Tuning a minibinder against CrmE

The surface that the binder covered on CrmE, a TNF-receptor-like protein from Oryzopoxvirus, was made mostly of loops. One part displayed aromatic and aliphatic side chains, while another placed arginines near a tyrosine and an aspartate. The starting design, a helical minibinder of 94 residues, lay across this surface with its second and third helices.

Target sequence: MYKYSNYILYLLILVTVARSSDSKCGVSEYYNKEHDICCRLCPAGSYAEQLCTKDNDTVCNQCPPNTFLSIPNYISSCLSCRGKCINDHVEDKPCTATSNRICKCKENKTCVLKTYDNSCRVCI

Starting binder sequence: QNILKLVRRFAREFVKASGGNSLQAKILREAFDQFEDKYRESGDDNFEEALNELRKIQKIMSQFAKFSFSEKQQRILPSFKSLFKAFKKLFKKQ

Predicted complex (target, then binder):
């Protein structure tokens, strides 16, 4: 039962970050606290290889094959696409740099559990 | 099955604390889905790939914390740390 030490740390974090939620930046931008500037997000299908500095804006690179990012972002790597649709599953949408692979059930099967992005996990 | 329920609960609470449409919520939702897929693919004695997905989520959350978490997000951050420890204990006990 170690919840109490984590609770104390949580409370200390709350005190230190009370003012950090406010957006100082426009649409399609992120706030870089290190340099106190607003910077442009990388477009969907790309990731931030280098975050912005006061002299240079964000450096973006395309997601490698079999990876994706579906929205504009500032994260340093892309997410892996879902594995191939096998067994009772067939591909509904392909893996692209901007979208995850989506699986659906074969014709005679019914989906009983879905992912958040509506890919089918279990067909029966 | 208890671990999946805890992870789903954490993911829902994090999304709720993020306002539903935030960049952070969308990215972490997708990362948590990948964890569940790997967990469901694991055998009774090998959760290494699922554990690796949790490590990736931890790294993503650390990156997001550099730019800011809301107060609501900060309140739930210890729950993820506890969840990660609970998963490791379950894996280790087998």
């Amino acid at each position: 039962m170690y919840k109490y030490s984590n609770y104390i740390l949580y409370l200390l974090i709350l005190v230190t970050v009370a003012r950090s939620s406010d957006s100082k930046c426009g649409v399609s931008e992120y706030y870089n606290k290190e340099h106190d500037i607003c910077c442009r997000l990388c477009p969907a299908g790309s990731y931030a290889e280098q975050l912005c500095t006061k002299d240079n804006d964000t450096v973006c690179n395309q997601c490698p094959p079999n990876t994706f990012l579906s929205i504009p972002n500032y994260i340093s790597s892309c997410l892996s696409c879902r594995g191939k649709c096998i067994n009772d599953h067939v591909e509904d949408k392909p893996c692209t740099a901007t979208s995850n692979r989506i699986c659906k059930c074969k014709e005679n099967k019914t989906c009983v559990l879905k992912t958040y992005d509506n890919s089918c996990r279990v067909c029966i | 099955q208890n671990i999946l329920k805890l992870v789903r609960r954490f993911a829902r609470e994090f999304v709720k604390a993020s306002g539903g449409n935030s960049l952070q919520a969308k990215i972490l939702r997708e990362a948590f889905d990948q964890f569940e897929d790997k967990y469901r693919e694991s055998g009774d004695d090998n959760f290494e790939e699922a554990l690796n997905e949790l490590r990736k989520i931890q790294k993503i959350m650390s990156q997001f914390a550099k730019f800011s978490f809301s107060e609501k997000q900060q309140r739930i951050l210890p729950s993820f740390k506890s969840l990660f420890k609970a998963f490791k204990k379950l894996f280790k006990k087998q």

All structures and binding effects described here came from computation, with nothing measured at the bench. Each mutant was built from, and compared with, the best design up to that point, called the parent sequence. Replacements always refer to the binder.

Mutant 1. F69G, in the loop after helix 3, was predicted to be beneficial. The phenylalanine had made no lasting contact, and the glycine only grazed target K33. Nearby, however, binder F67 formed a backbone-to-backbone hydrogen bond with that lysine and let go of target Y30 and Y74. On helix 2, F32 settled against target Y116, and D33 gained a hydrogen bond to the backbone of target D117. Glycine's flexibility may have let the neighbouring backbone fit more closely. This mutant became the parent sequence.

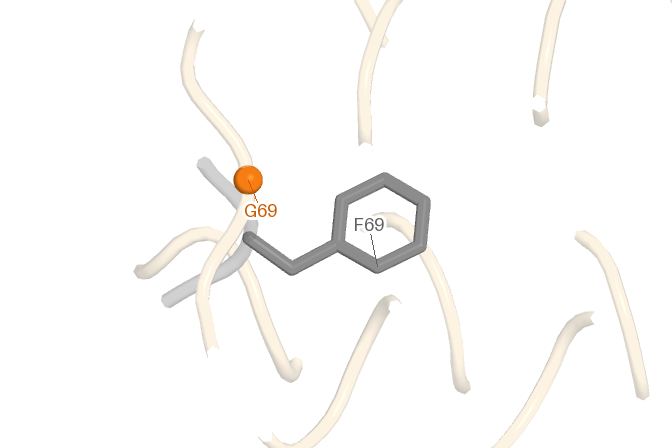
F69G, with the old side chain in gray and the new in orange; target residues, blue in these close-ups, are too distant to be drawn here. In every panel, a dashed line is a polar contact in that particular model; the description keeps to bonds found in a majority of the models.

Mutant 2. D33K, on helix 2, brought a predicted loss. The aspartate had formed a salt bridge with target R121, hydrogen-bonded to the backbone of target Y116 and D117, and rested against target T115 and Y116. Lysine retained only the packing on Y116. A carboxylate can accept hydrogen bonds from backbone amides and pair with arginine, whereas lysine can do neither, which probably outweighed any relief from repulsion by D117. The parent sequence stayed.

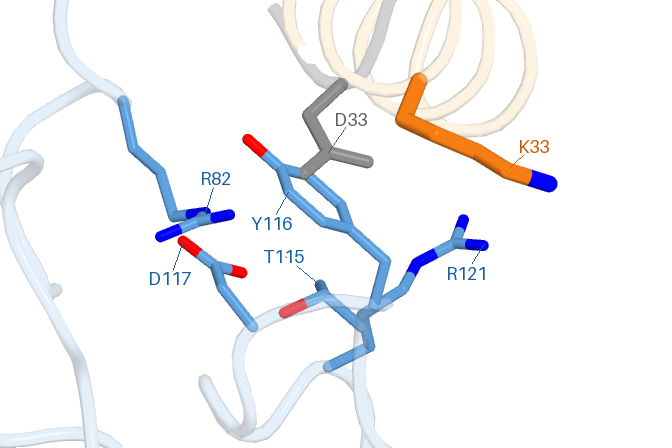
D33K with target R82, T115, Y116, D117 and R121.

Mutant 3. I60T, on helix 3, was predicted to weaken binding and was dropped. Isoleucine had only brushed target I75 and L79, and threonine made no persistent contact. The backbone hydrogen bond between binder F67 and target K33 also disappeared. A smaller, polar residue may have supported the helix less well beside this hydrophobic patch, although such light contacts explain little.

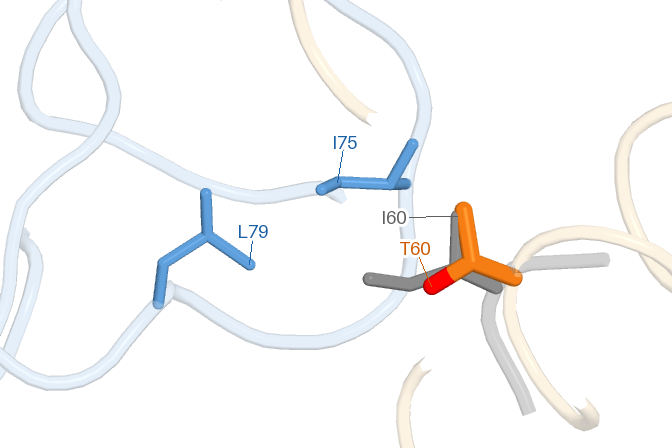
I60T with target I75 and L79.

Mutant 4. For K38R, on helix 2, the prediction was neutral. Lysine had no regular partner on the target, and arginine just reached target C81 and G83. Exchanging one long cation for another at the edge of the interface seemed to matter little, and the parent sequence was retained.

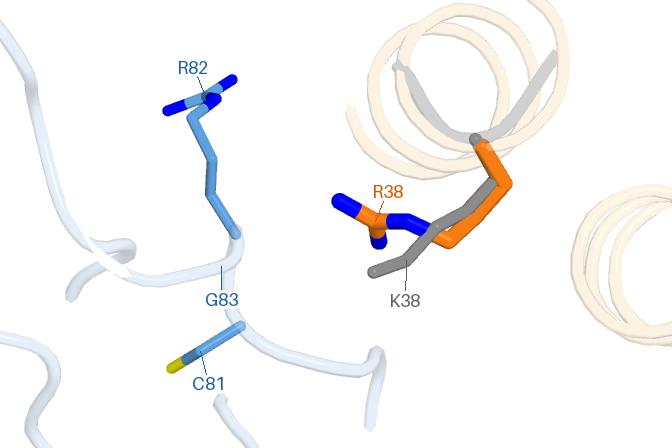
K38R with target C81, R82 and G83.

Mutant 5. I27A + R40M + F67M was predicted to be deleterious. On helix 2, I27 had packed against target I71 and I75, while alanine barely reached I75 and L79. Methionine at 40 removed a positive charge near target R121 but found no partner. At 67, on helix 3, methionine kept target N32, L51 and the K33 backbone bond, exchanging E34 for Y74. Lost hydrophobic packing at 27 is a plausible cause, but the replacements were not separated, and none was kept.

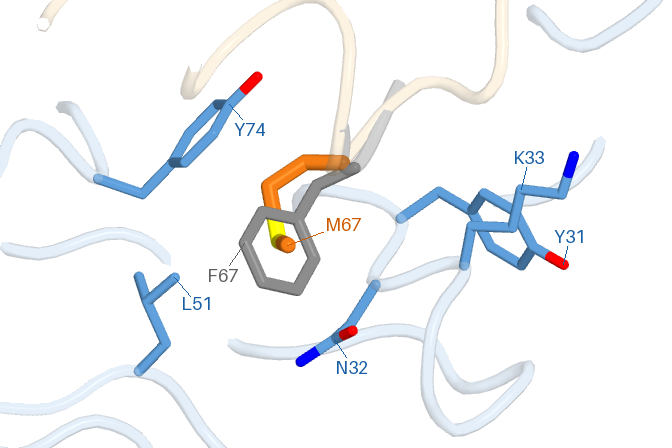
F67M, with the old binder laid onto the new pose, beside target Y31, N32, K33, L51 and Y74.

Mutant 6. E36D, on helix 2, left predicted binding about the same. Like glutamate, the shorter aspartate lay against target R121 and formed a salt bridge with it. Side-chain length was apparently not critical here, and the parent sequence stood.

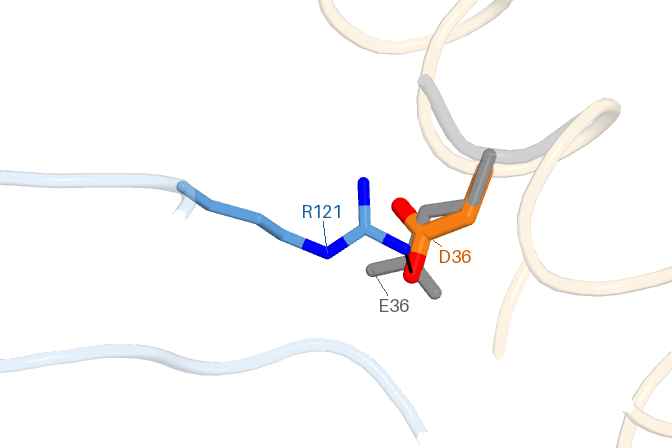
E36D with target R121.

Mutant 7. A predicted loss followed R29K + E36P + D37N, all on helix 2. Lysine at 29 packed on target Y116, as arginine had. Proline at 36 lost touch with target R121, and asparagine at 37 offered only a hydrogen bond to R121 where aspartate had made salt bridges to target R82 and R121. Binder D33 also lost its bond to the Y116 backbone. Reduced negative charge and a proline-distorted helix could each have contributed. The set was discarded.

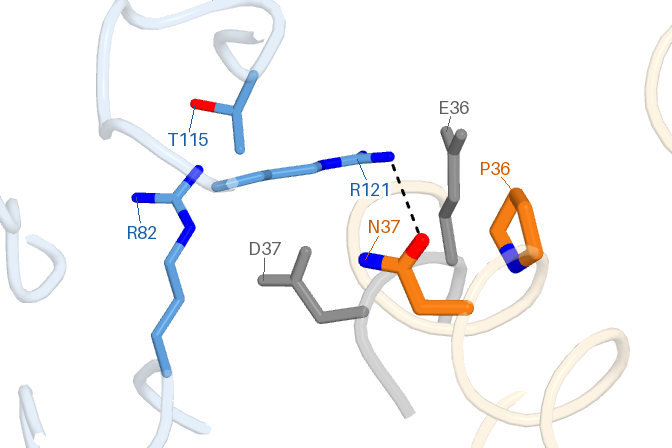
D37N and E36P with target R82, T115 and R121.

Mutant 8. K66E, on helix 3, was predicted to be neutral. Lysine had packed against target E34; glutamate gave that up, while its backbone hydrogen-bonded to target K33. These changes may have offset one another, and the charge reversal was not carried forward.

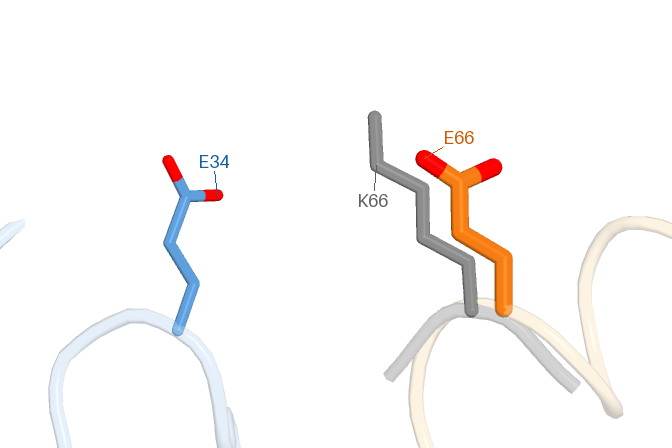
K66E with target E34.

Mutant 9. With E30T, on helix 2, binding was predicted to weaken. Glutamate had packed on target F68 and hydrogen-bonded to target S70. Threonine touched F68 and L79 but lost the bond to S70, probably because it was too short. Its branched side chain is also less comfortable in a helix. The parent sequence remained.

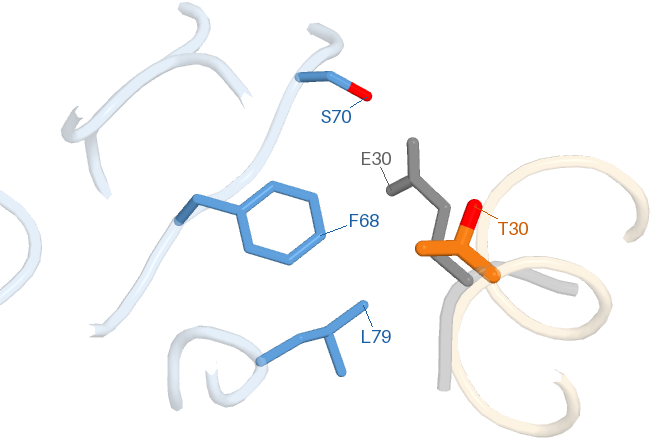
E30T with target F68, S70 and L79.

Mutant 10. E30Q, at the same position, produced no appreciable predicted change and was not adopted. Glutamine preserved the packing on target F68 and the hydrogen bond to S70. Taken with the threonine result, this suggested that reach and a polar tip mattered more than negative charge.

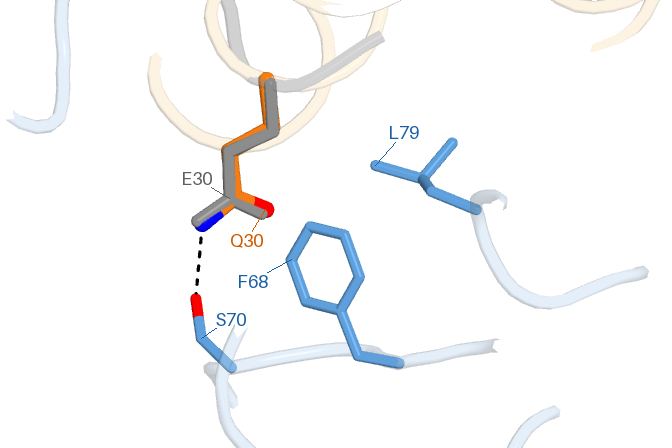
E30Q with target F68, S70 and L79.

Mutant 11. Q63M, on helix 3, came out neutral in the prediction. Glutamine had hydrogen-bonded to the backbone of target Y74 and S76 while packing on L51, Y74 and I75. Methionine kept only the packing on Y74 and I75, and binder K66 gained a salt bridge to target E34. The hydrogen bonds thus appeared replaceable, though the parent sequence was unchanged.

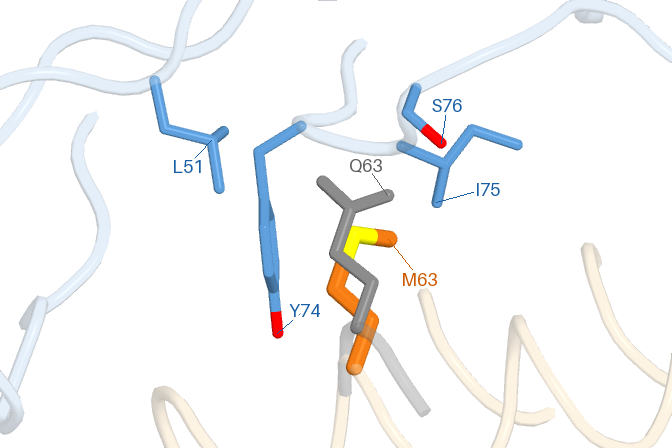
Q63M with target L51, Y74, I75 and S76.

Mutant 12. F32L + D33I + F64K was predicted to be severely deleterious and was rejected. The binder could no longer be placed reliably, so its new contacts were unknown. In the parent sequence, F32 and D33 on helix 2 had engaged the region around target Y116, and F64 on helix 3 had rested on target Y74 and I75. Removing a carboxylate from a polar site while bringing a charge to a hydrophobic one probably disturbed both helices' footing, but no single replacement could be blamed.

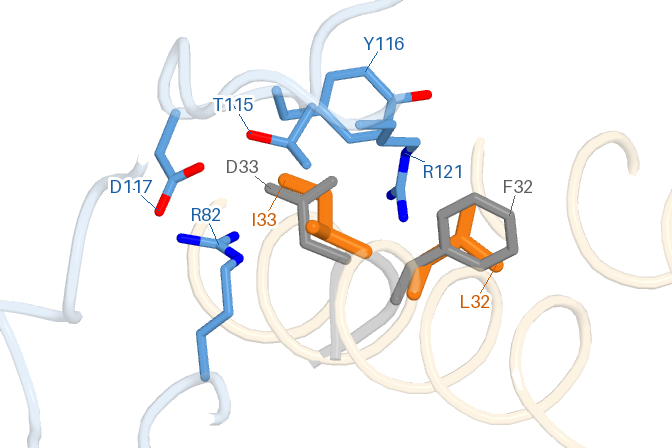
D33I and F32L, with the mutant laid onto the earlier design's pose, beside target R82, T115, Y116, D117 and R121.

Mutant 13. R8S + K26R + E36L gave a predicted loss. Serine at 8, on helix 1, gave up a glancing contact with target Y116. On helix 2, arginine at 26 kept the packing on target I71 and added a hydrogen bond to S70, while leucine at 36 touched target R121 without the salt bridge. Binder D33 lost its bonds to the backbone of target Y116 and D117, which may have been the cost, though its source was unresolved. Nothing was carried forward.

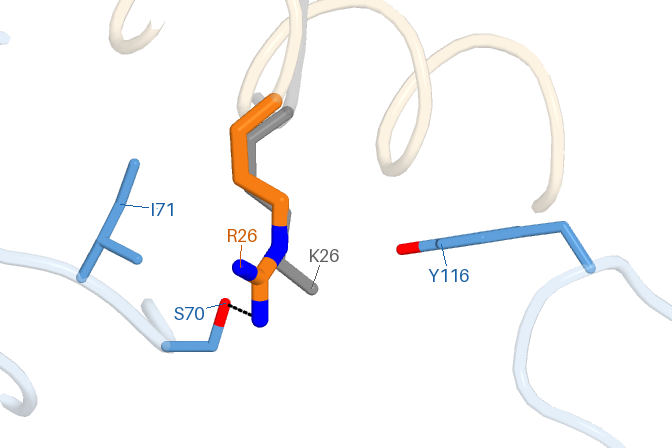
K26R with target S70, I71 and Y116.

Mutant 14. E36Y was predicted to be neutral, leaving the parent sequence in place. Tyrosine lay against target R121 without glutamate's salt bridge. Aromatic rings can interact favorably with arginine, which may have compensated. A negative charge at 36 therefore did not appear essential.

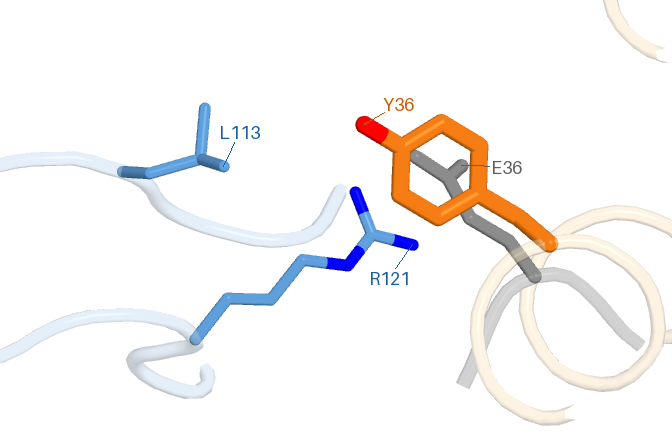
E36Y with target L113 and R121.

Mutant 15. F67V, on helix 3, was predicted to strengthen binding. Phenylalanine had packed on target N32, E34 and L51; valine packed on Y30, N32 and Y74 and preserved the backbone bond to K33. The compact side chain may have fitted better among the tyrosines, even though binder S68 lost a hydrogen bond to target Y74 and binder F32 left Y116. This mutant became the parent sequence.

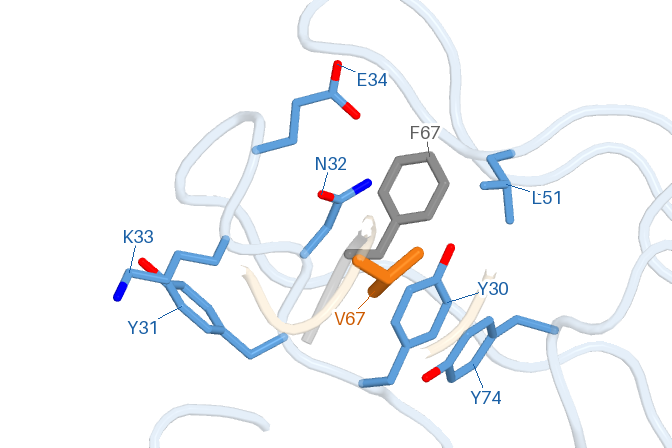
F67V with target Y30, Y31, N32, K33, E34, L51 and Y74.

Mutant 16. R29Y + Q63L + K66R yielded a predicted gain. On helix 2, tyrosine at 29 took over arginine's packing on target Y116. On helix 3, leucine at 63 traded hydrogen bonds to the target backbone for packing on Y74 and I75. Arginine at 66 formed a salt bridge with target E34, which lysine had scarcely touched in this parent sequence. Binder D33 also gained a salt bridge to target R82. Better packing and charge pairing were plausible reasons, but credit belonged to the set, which was kept whole.

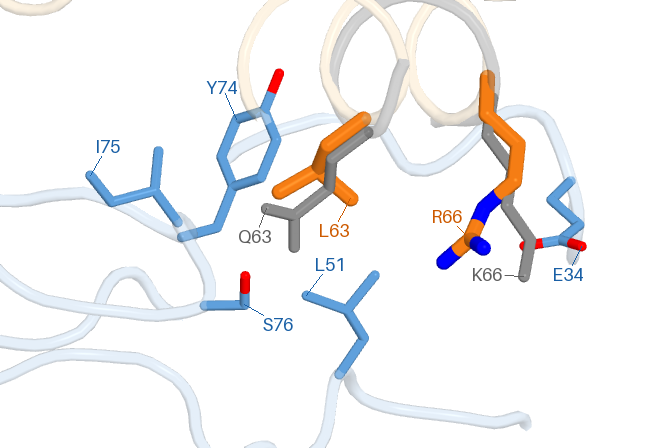
Q63L and K66R with target E34, L51, Y74, I75 and S76.

The best design overall carried R29Y + Q63L + K66R + F67V + F69G. It was predicted to bind far better than the starting design, with a confidently modelled interface.

Final binder sequence: QNILKLVRRFAREFVKASGGNSLQAKILYEAFDQFEDKYRESGDDNFEEALNELRKIQKIMSLFARVSGSEKQQRILPSFKSLFKAFKKLFKKQ

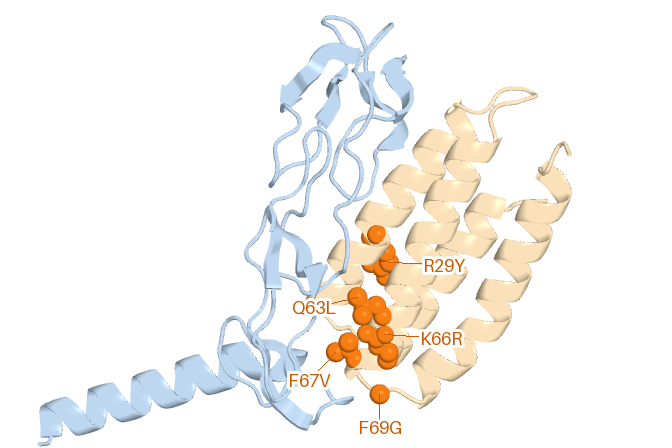
The final complex, with the target in pale blue, the binder in pale orange and side chains that differ from the start as orange spheres.

For this target, the predictions favored a binder with distinct polar and hydrophobic patches. On helix 2, they favored aspartate at 33, facing target R82, R121 and the backbone of Y116 and D117, with D37 also pairing with the arginines. Position 30 needed a long polar side chain, glutamate or glutamine, to reach target S70, whereas 36 accepted glutamate, aspartate or tyrosine against R121.

Hydrophobic binder residues L23, I27, L63 and F64 covered target I71, Y74 and I75. At the end of helix 3, the predictions favored valine at 67 and glycine at 69, with the backbone of 67 bonded to target K33. Tyrosine at 29 against target Y116 and arginine at 66 against target E34 were supported only in combination with leucine at 63.

The predictions argued against lysine at 33 and threonine at 30 or 60. On evidence from combined replacements alone, they also discouraged shrinking I27, putting proline into helix 2, neutralizing D33 or D37, and placing a charge at 64.